# Designing a nanobody against a VapC family toxin

The target is a type II toxin-antitoxin system VapC family toxin from Spirochaetia.

Target sequence: MIKYQNGILVDTSVWIDFFNNKYSVHANLLESFIKNNEKIFICPVIYQEILQGIKDDKKFKEIRNIILSFNILNDNIMIITNEAINLYRDLRKKGVTIRKSVDCLIASYSIINDLHLFFIDKDFENISKNTKIKIITT

Starting nanobody, numbered sequentially along the chain: QVQLVESGGGLVQVGGSLRLSCVVSGSISSVLFLGWYRQAPGKRREMVADINITGRANYAGSVKGRFTISRDNAKKTSYLQMNNVKPEDTGVYYCRLHPSPYYWGQGTQVTVSS

Predicted starting complex, target first:
Amino acid sequence: MIKYQNGILVDTSVWIDFFNNKYSVHANLLESFIKNNEKIFICPVIYQEILQGIKDDKKFKEIRNIILSFNILNDNIMIITNEAINLYRDLRKKGVTIRKSVDCLIASYSIINDLHLFFIDKDFENISKNTKIKIITT
Amino acid sequence: QVQLVESGGGLVQVGGSLRLSCVVSGSISSVLFLGWYRQAPGKRREMVADINITGRANYAGSVKGRFTISRDNAKKTSYLQMNNVKPEDTGVYYCRLHPSPYYWGQGTQVTVSS
């Protein structure tokens, strides 16, 4: 049964955990989402972060093929970029510390596409408290 | 188009061993989960074991410690090693790709005799 009707944007840290750690809470949930036919999304910066750190060519090709089998968010780049700019500026005005500007970009992919964001990094918890982003909590 | 071909079924005595194979072929670039299901006559199809691309396996409680699932990602093949088989293991064994509901194999019969 599908629980997240519009789908789930899965952040880099969860993917890394899934590919490297067989029994973590986040890896277990991602496995469950996939088995239950939830729509899984990946945006370009997440695609880049997953693959650029893989040194072994055989593993790189294998993981790339797996990643490309999911839903790649490849549209509306300037609309999403503008949303990320506005989000960063708004969060700074509210005194929210943003350590990586790419977190606002990832959050904006989730907001614009009306997806739930699934992550490990607590920086996204801080973003979620001050925005309309939907998140998956563990 | 994707095809799943099960093989290795047959007659096996109680306490014996049998190894099933499932080969995935066709136009599919990745196989995230390979699963084995079984169906006894008059019963619902039930999960036996599955294994993800990283090698993590899950087992039904009724087969834990007796069955071992494995996969060869390069060959797109899953293996189900059935040890210490019991009469309740009798049934048709099906291979399945997850998450796609359209990718079942034709099944291979396993019959456990006393």

All structures and outcomes here were computed by a structure prediction model, and real binding may differ.

## Ser30 to Thr and Ile53 to Gly

The predicted binding outlook for Ser30 to Thr in the binder's CDR1 loop, with Ile53 to Gly in CDR2, was negative. Neither the start nor this variant was placed reliably on the target, so contacts offered no explanation.

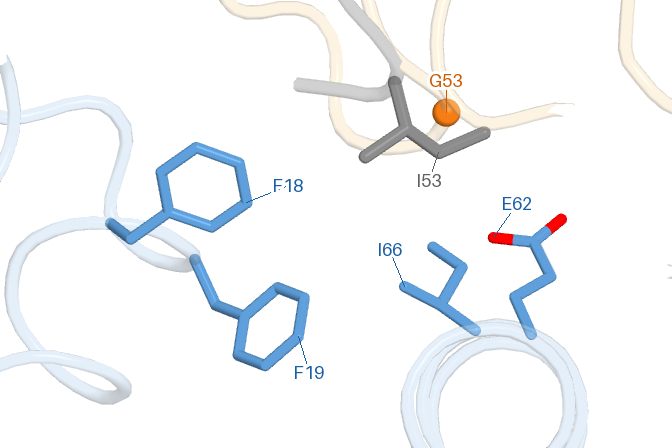
Ile53 to Gly near target Phe19 and Ile66, with the old side chain gray, the new one orange and target residues blue. Throughout, dashed lines are the polar contacts of just the one model drawn; the description keeps to bonds found in a majority of the models.

## Phe33 to Leu and Arg56 to Tyr

The binder was altered by Phe33 to Leu in CDR1 and Arg56 to Tyr in CDR2, and its predicted grip loosened. An aromatic ring and a positive charge were replaced, but the placement remained uncertain.

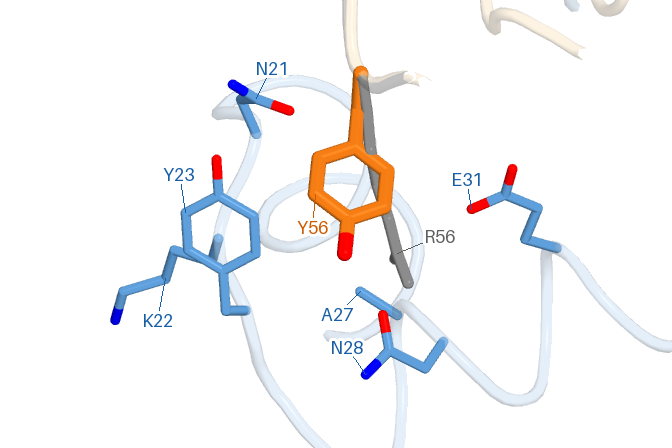
Arg56 to Tyr near target Asn21, Tyr23 and Glu31.

## Ser30 to Ala

For the Ser30 to Ala variant, predicted affinity stayed about level. Having shed the hydroxyl, Ala30 rested against target Ile66, but the starting design remained the running best.

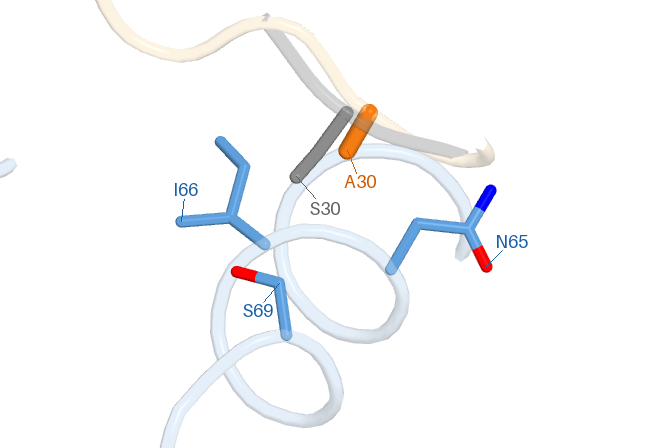
Ser30 to Ala near target Asn65, Ile66 and Ser69.

## Phe33 to Leu and Asp50 to Gly

Phe33 to Leu with Asp50 to Gly in CDR2 weakened predicted binding. Both side chains shrank, and no trustworthy pose emerged to show which mattered.

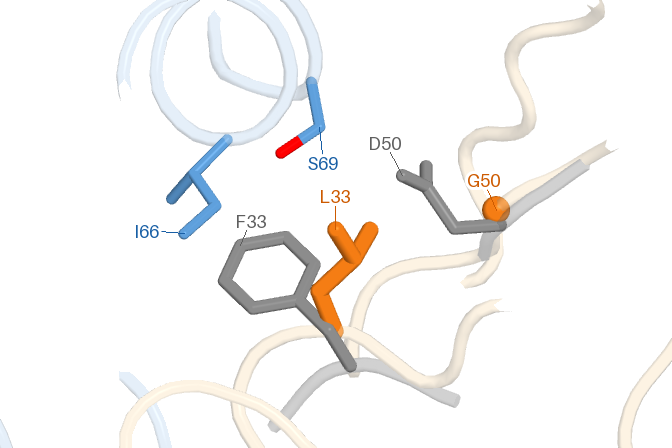
Phe33 to Leu and Asp50 to Gly, with the old binder laid onto the new pose and target Ile66 and Ser69 drawn.

## Thr54 to Glu and Arg56 to His

Were Thr54 to Glu and Arg56 to His adopted, the target was expected to be held more weakly. They made CDR2 more negative, but the binding position was too uncertain to blame charge.

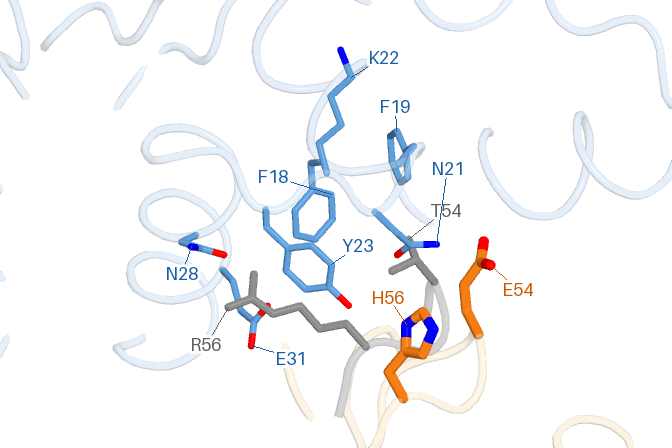
Thr54 to Glu and Arg56 to His near target Phe19, Asn21 and Tyr23.

## Ser29 to Asp and Phe33 to His

With Ser29 to Asp and Phe33 to His, the computed outlook was unfavorable. CDR1 became more polar, and there were still no dependable contacts to interpret.

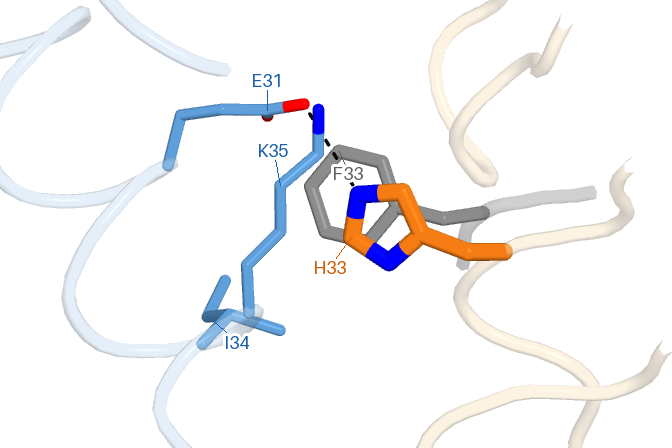
Phe33 to His near target Glu31, Ile34 and Lys35.

## Ser30 to Leu and Asp50 to Pro

Introducing Ser30 to Leu and Asp50 to Pro loosened the modelled grip. Proline restricts the backbone, but with the pose unresolved the cause was unclear.

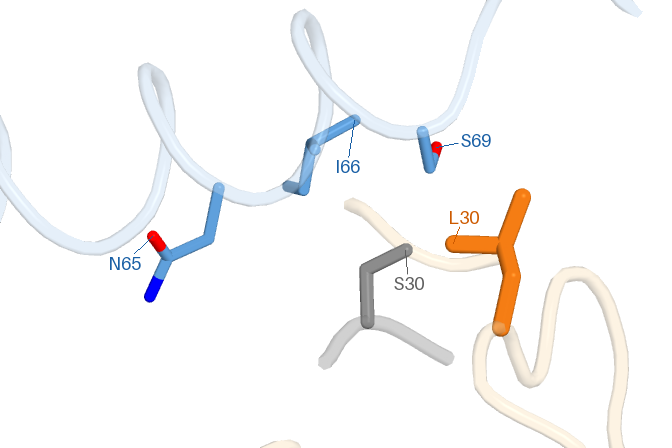
Ser30 to Leu near target Asn65, Ile66 and Ser69.

## Asn58 to Lys and Pro99 to Asn

For the variant with Asn58 to Lys in CDR2 and Pro99 to Asn in CDR3, predicted affinity rose. A credible pose appeared, in which Lys58 formed a salt bridge with Glu31 on a target helix and Asn99 grazed target Ile66 and Ser69. The charge pair may have anchored the binder, though neither substitution was tested alone. This became the running best.

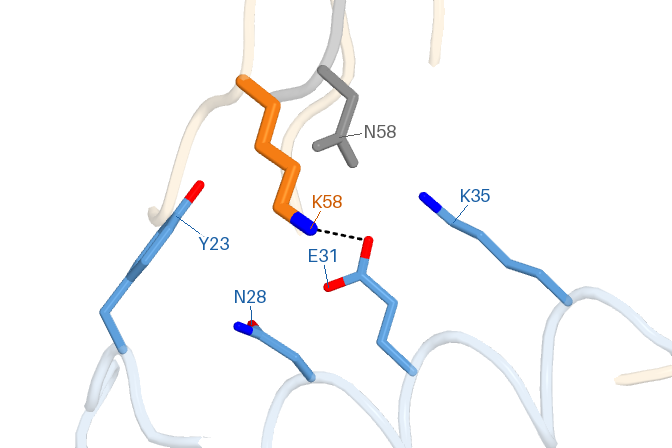
Asn58 to Lys near target Asn28, Glu31 and Lys35.

## Val31 to Leu and Ser100 to Glu

Val31 to Leu in CDR1 with Ser100 to Glu in CDR3 reduced predicted binding. Binder Val31 had only brushed target Ile66, and Ser100 target Asn37. The pose now became uncertain, perhaps because a larger side chain did not fit.

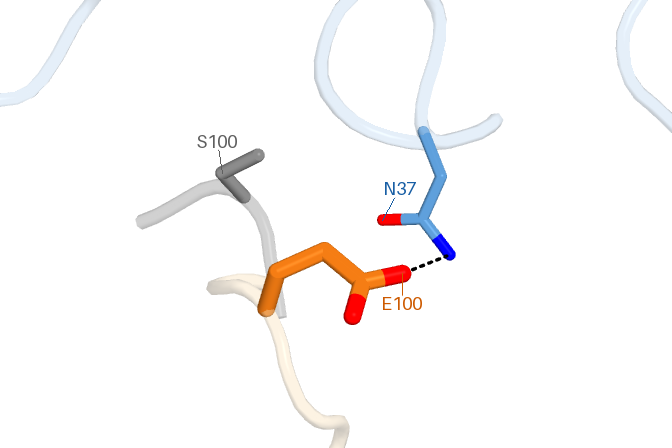
Ser100 to Glu near target Asn37.

## Leu32 to Lys and Phe33 to Asn

With Leu32 to Lys and Phe33 to Asn, the target was expected to be held far more weakly. Binder Leu32 had nestled against target Phe18, Ile34 and Ile66, and binder Phe33 against Phe18, Glu31, Ile34 and Lys35. The variant had no reliable placement. Burying charged or polar groups against such a greasy surface costs them their water, a likely reason for the loss.

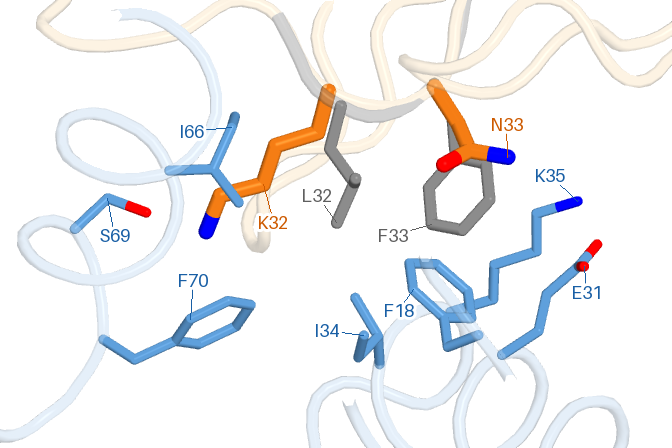
Leu32 to Lys and Phe33 to Asn, laid onto the earlier pose, near target Phe18, Ile34 and Ile66.

## Asn52 to Met

The predicted outlook for Asn52 to Met in CDR2 was strongly positive. Asn52 had scarcely reached target Phe18 and Asn21, whereas methionine lay against both Phe18 and Phe19. Its long, flexible, nonpolar chain probably suited those rings better than a short amide. Binder Ser29 also gained contact with target Asn65, while Phe33 lost Ile34. Met52 was carried forward.

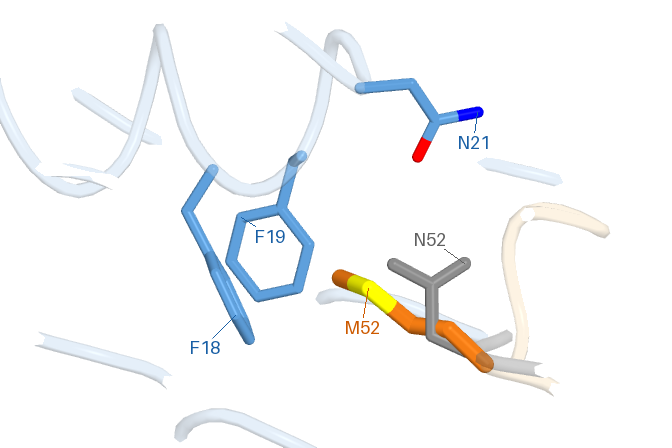
Asn52 to Met near target Phe18, Phe19 and Asn21.

## Phe33 to His

The binder was altered by Phe33 to His alone, and its predicted grip slackened. Phenylalanine had touched target Phe18, Glu31 and Lys35; histidine kept only Lys35. The pose shifted, giving Leu32 and Met52 new partners but separating Ser29 and Ser30 from target Asn65. The smaller, more polar ring apparently filled this site less well.

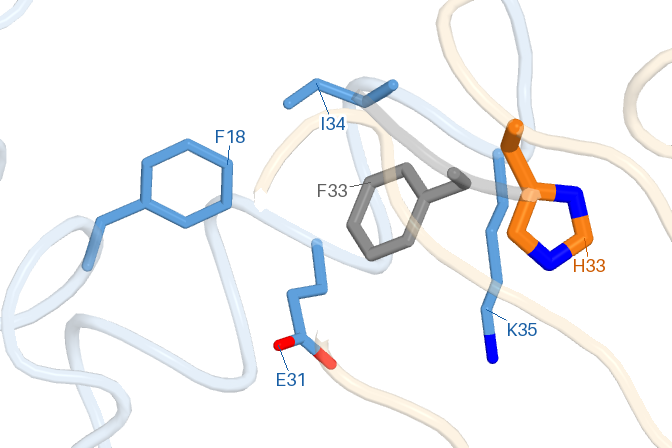
Phe33 to His near target Phe18, Glu31 and Lys35.

## Arg56 to Lys

For the Arg56 to Lys variant, computed affinity was essentially level. Arginine had leaned on target Asn21 and Tyr23 and hydrogen-bonded to Asn28, while lysine retained only Asn21. The lost contacts seemed dispensable, at least with the charge preserved. Arg56 stayed.

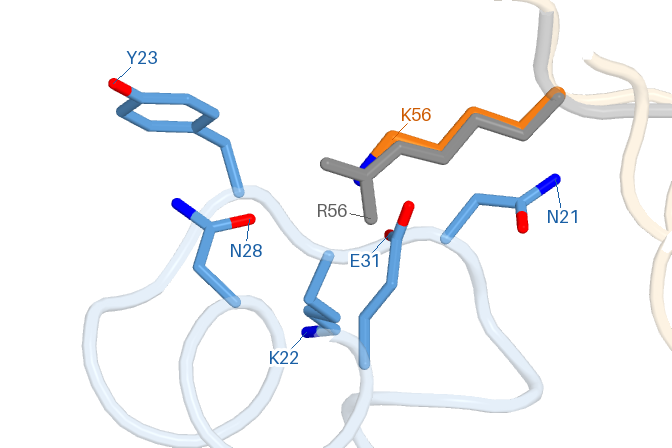
Arg56 to Lys near target Asn21, Tyr23 and Asn28.

## His98 to Thr and Ser100 to Gly

His98 to Thr with Ser100 to Gly, both in CDR3, improved predicted binding. His98 had contacted target Ile34 and Lys35 and hydrogen-bonded to Asn37; threonine kept just Ile34. Ser100 had skimmed Ile34 and Asn37, whereas Gly100 made a backbone hydrogen bond to target Ser69. Smaller residues may have let the loop settle better, though contacts also shifted in the other loops. Both joined the running best.

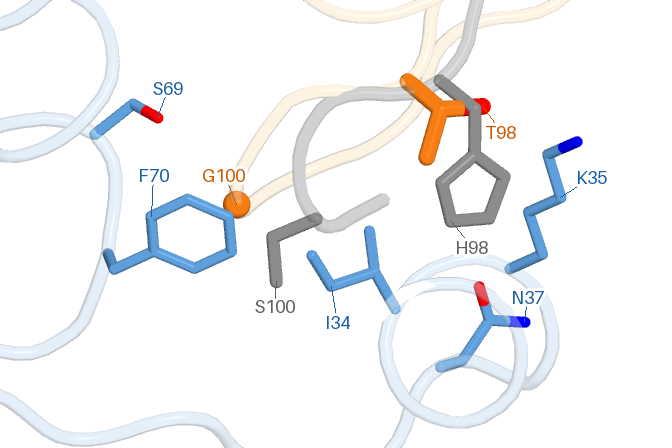
His98 to Thr and Ser100 to Gly near target Ile34, Asn37 and Ser69.

## Met52 to Leu and Gly100 to Gln

Were Met52 to Leu and Gly100 to Gln adopted, a weaker hold was predicted. Leucine, shorter and branched, kept target Phe18 but missed Phe19. Glutamine traded the Ser69 bond for contact with Ile34 and hydrogen bonds to the backbone of target Ile34 and Glu38. These apparently did not make up for what the pair lost.

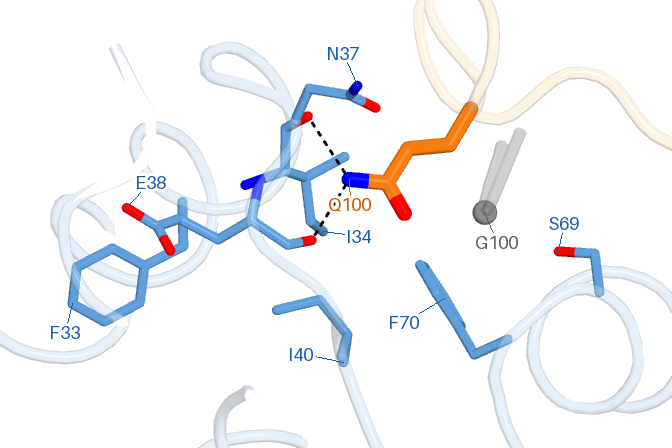
Gly100 to Gln near target Ile34, Glu38 and Ser69.

## Ile53 to Phe and Tyr102 to Ser

For Ile53 to Phe with Tyr102 to Ser in CDR3, the predicted outlook was positive. Ile53 had touched target Glu62 and Ile66; phenylalanine added Phe19 and Ile63, plausibly filling a hydrophobic hollow. Ser102 hydrogen-bonded to target Asn37, where tyrosine had simply rested. Binder Ser30, Arg96 and Asn99 also gained contacts, so credit could not be divided. This became the running best.

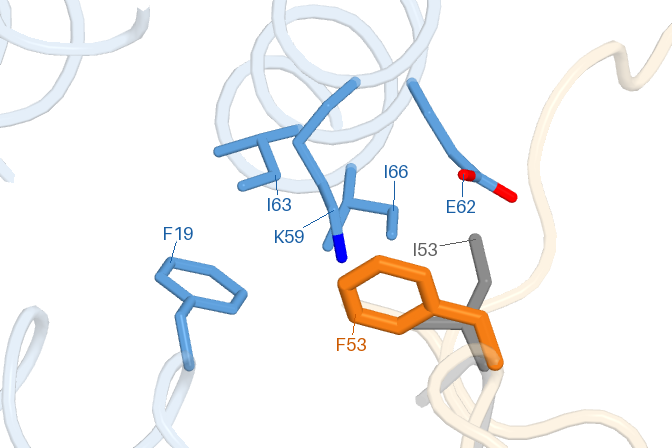
Ile53 to Phe near target Phe19, Ile63 and Ile66.

## Phe33 to Leu and Thr54 to Pro

Introducing Phe33 to Leu and Thr54 to Pro loosened the modelled grip greatly. Like histidine earlier, Leu33 kept target Lys35 but lost Phe18 and Glu31. Pro54 still touched target Asn21 but lacked threonine's hydrogen bond to it. Binder Met52 also lost Phe19, and Pro101 lost Ser69. Either substitution could have contributed.

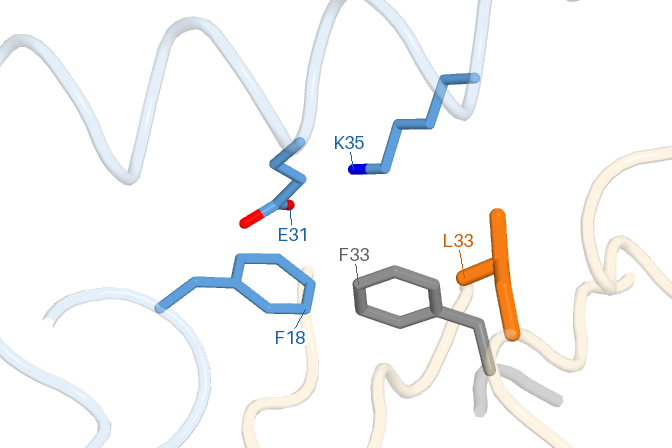
Phe33 to Leu near target Phe18, Glu31 and Lys35.

## Phe53 to Trp and Gly100 to Ala

For the variant with Phe53 to Trp and Gly100 to Ala, predicted affinity fell sharply. Tryptophan kept target Glu62, Ile63 and Ile66 but lost Phe19, perhaps being too bulky to sit as phenylalanine had. Ala100 touched target Phe70 but gave up the backbone bond to Ser69, as glutamine had.

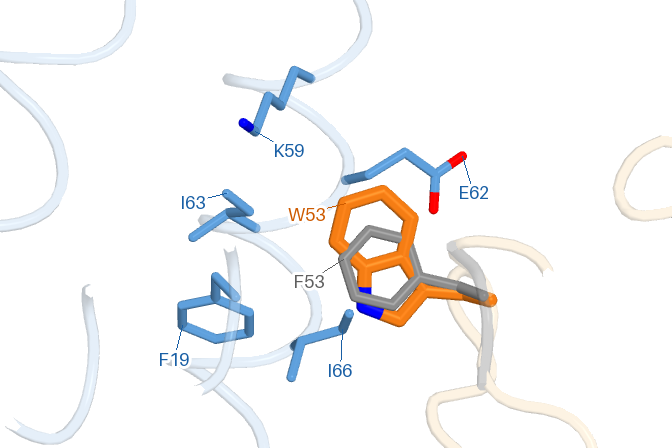
Phe53 to Trp near target Phe19, Ile63 and Ile66.

## The best design and what the predictions favor

The best design carried Met52, Phe53, Lys58, Thr98, Asn99, Gly100 and Ser102. It had a confidently modelled interface and was predicted to bind far better than the start.

Final sequence: QVQLVESGGGLVQVGGSLRLSCVVSGSISSVLFLGWYRQAPGKRREMVADIMFTGRAKYAGSVKGRFTISRDNAKKTSYLQMNNVKPEDTGVYYCRLTNGPSYWGQGTQVTVSS

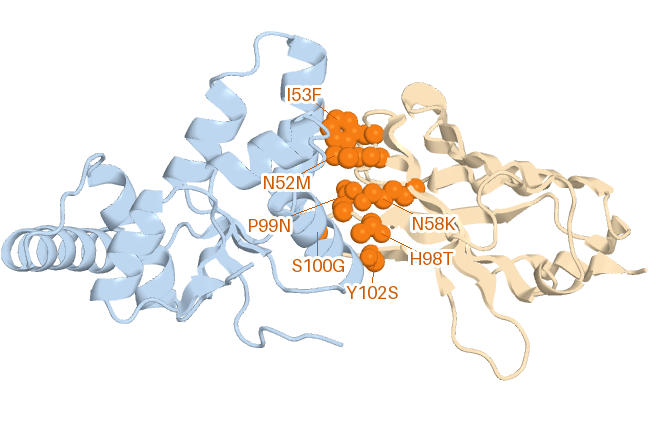
The final complex, with the target pale blue, the binder pale orange and side chains that differ from the start as orange spheres.

The predictions favored a hydrophobic core of binder Leu32, Phe33, Met52 and Phe53 against target Phe18, Phe19, Ile34, Ile63 and Ile66. Shape appeared to matter: phenylalanine at 33, a long flexible chain at 52, and a single aromatic ring at 53. Methionine at 52 was the only gain isolated by a single substitution.

Around that core, the favored design set positive Arg56 and Lys58 against target Glu31, although lysine served equally at 56. Binder Asp50 paired with target Lys35, despite lying near the like-charged Glu31. Small polar side chains supplied hydrogen bonds: Ser29 and Ser30 to target Asn65, Thr54 to Asn21, and Ser102 to Asn37. Arg96 also bonded to Asn37, and Gly100 reached Ser69 through its backbone.

The predictions argued against histidine at binder position 33 and, from paired substitutions only, against polar replacements for Leu32 and Phe33, leucine at 33 or 52, tryptophan at 53, proline at 54, and giving Gly100 a side chain.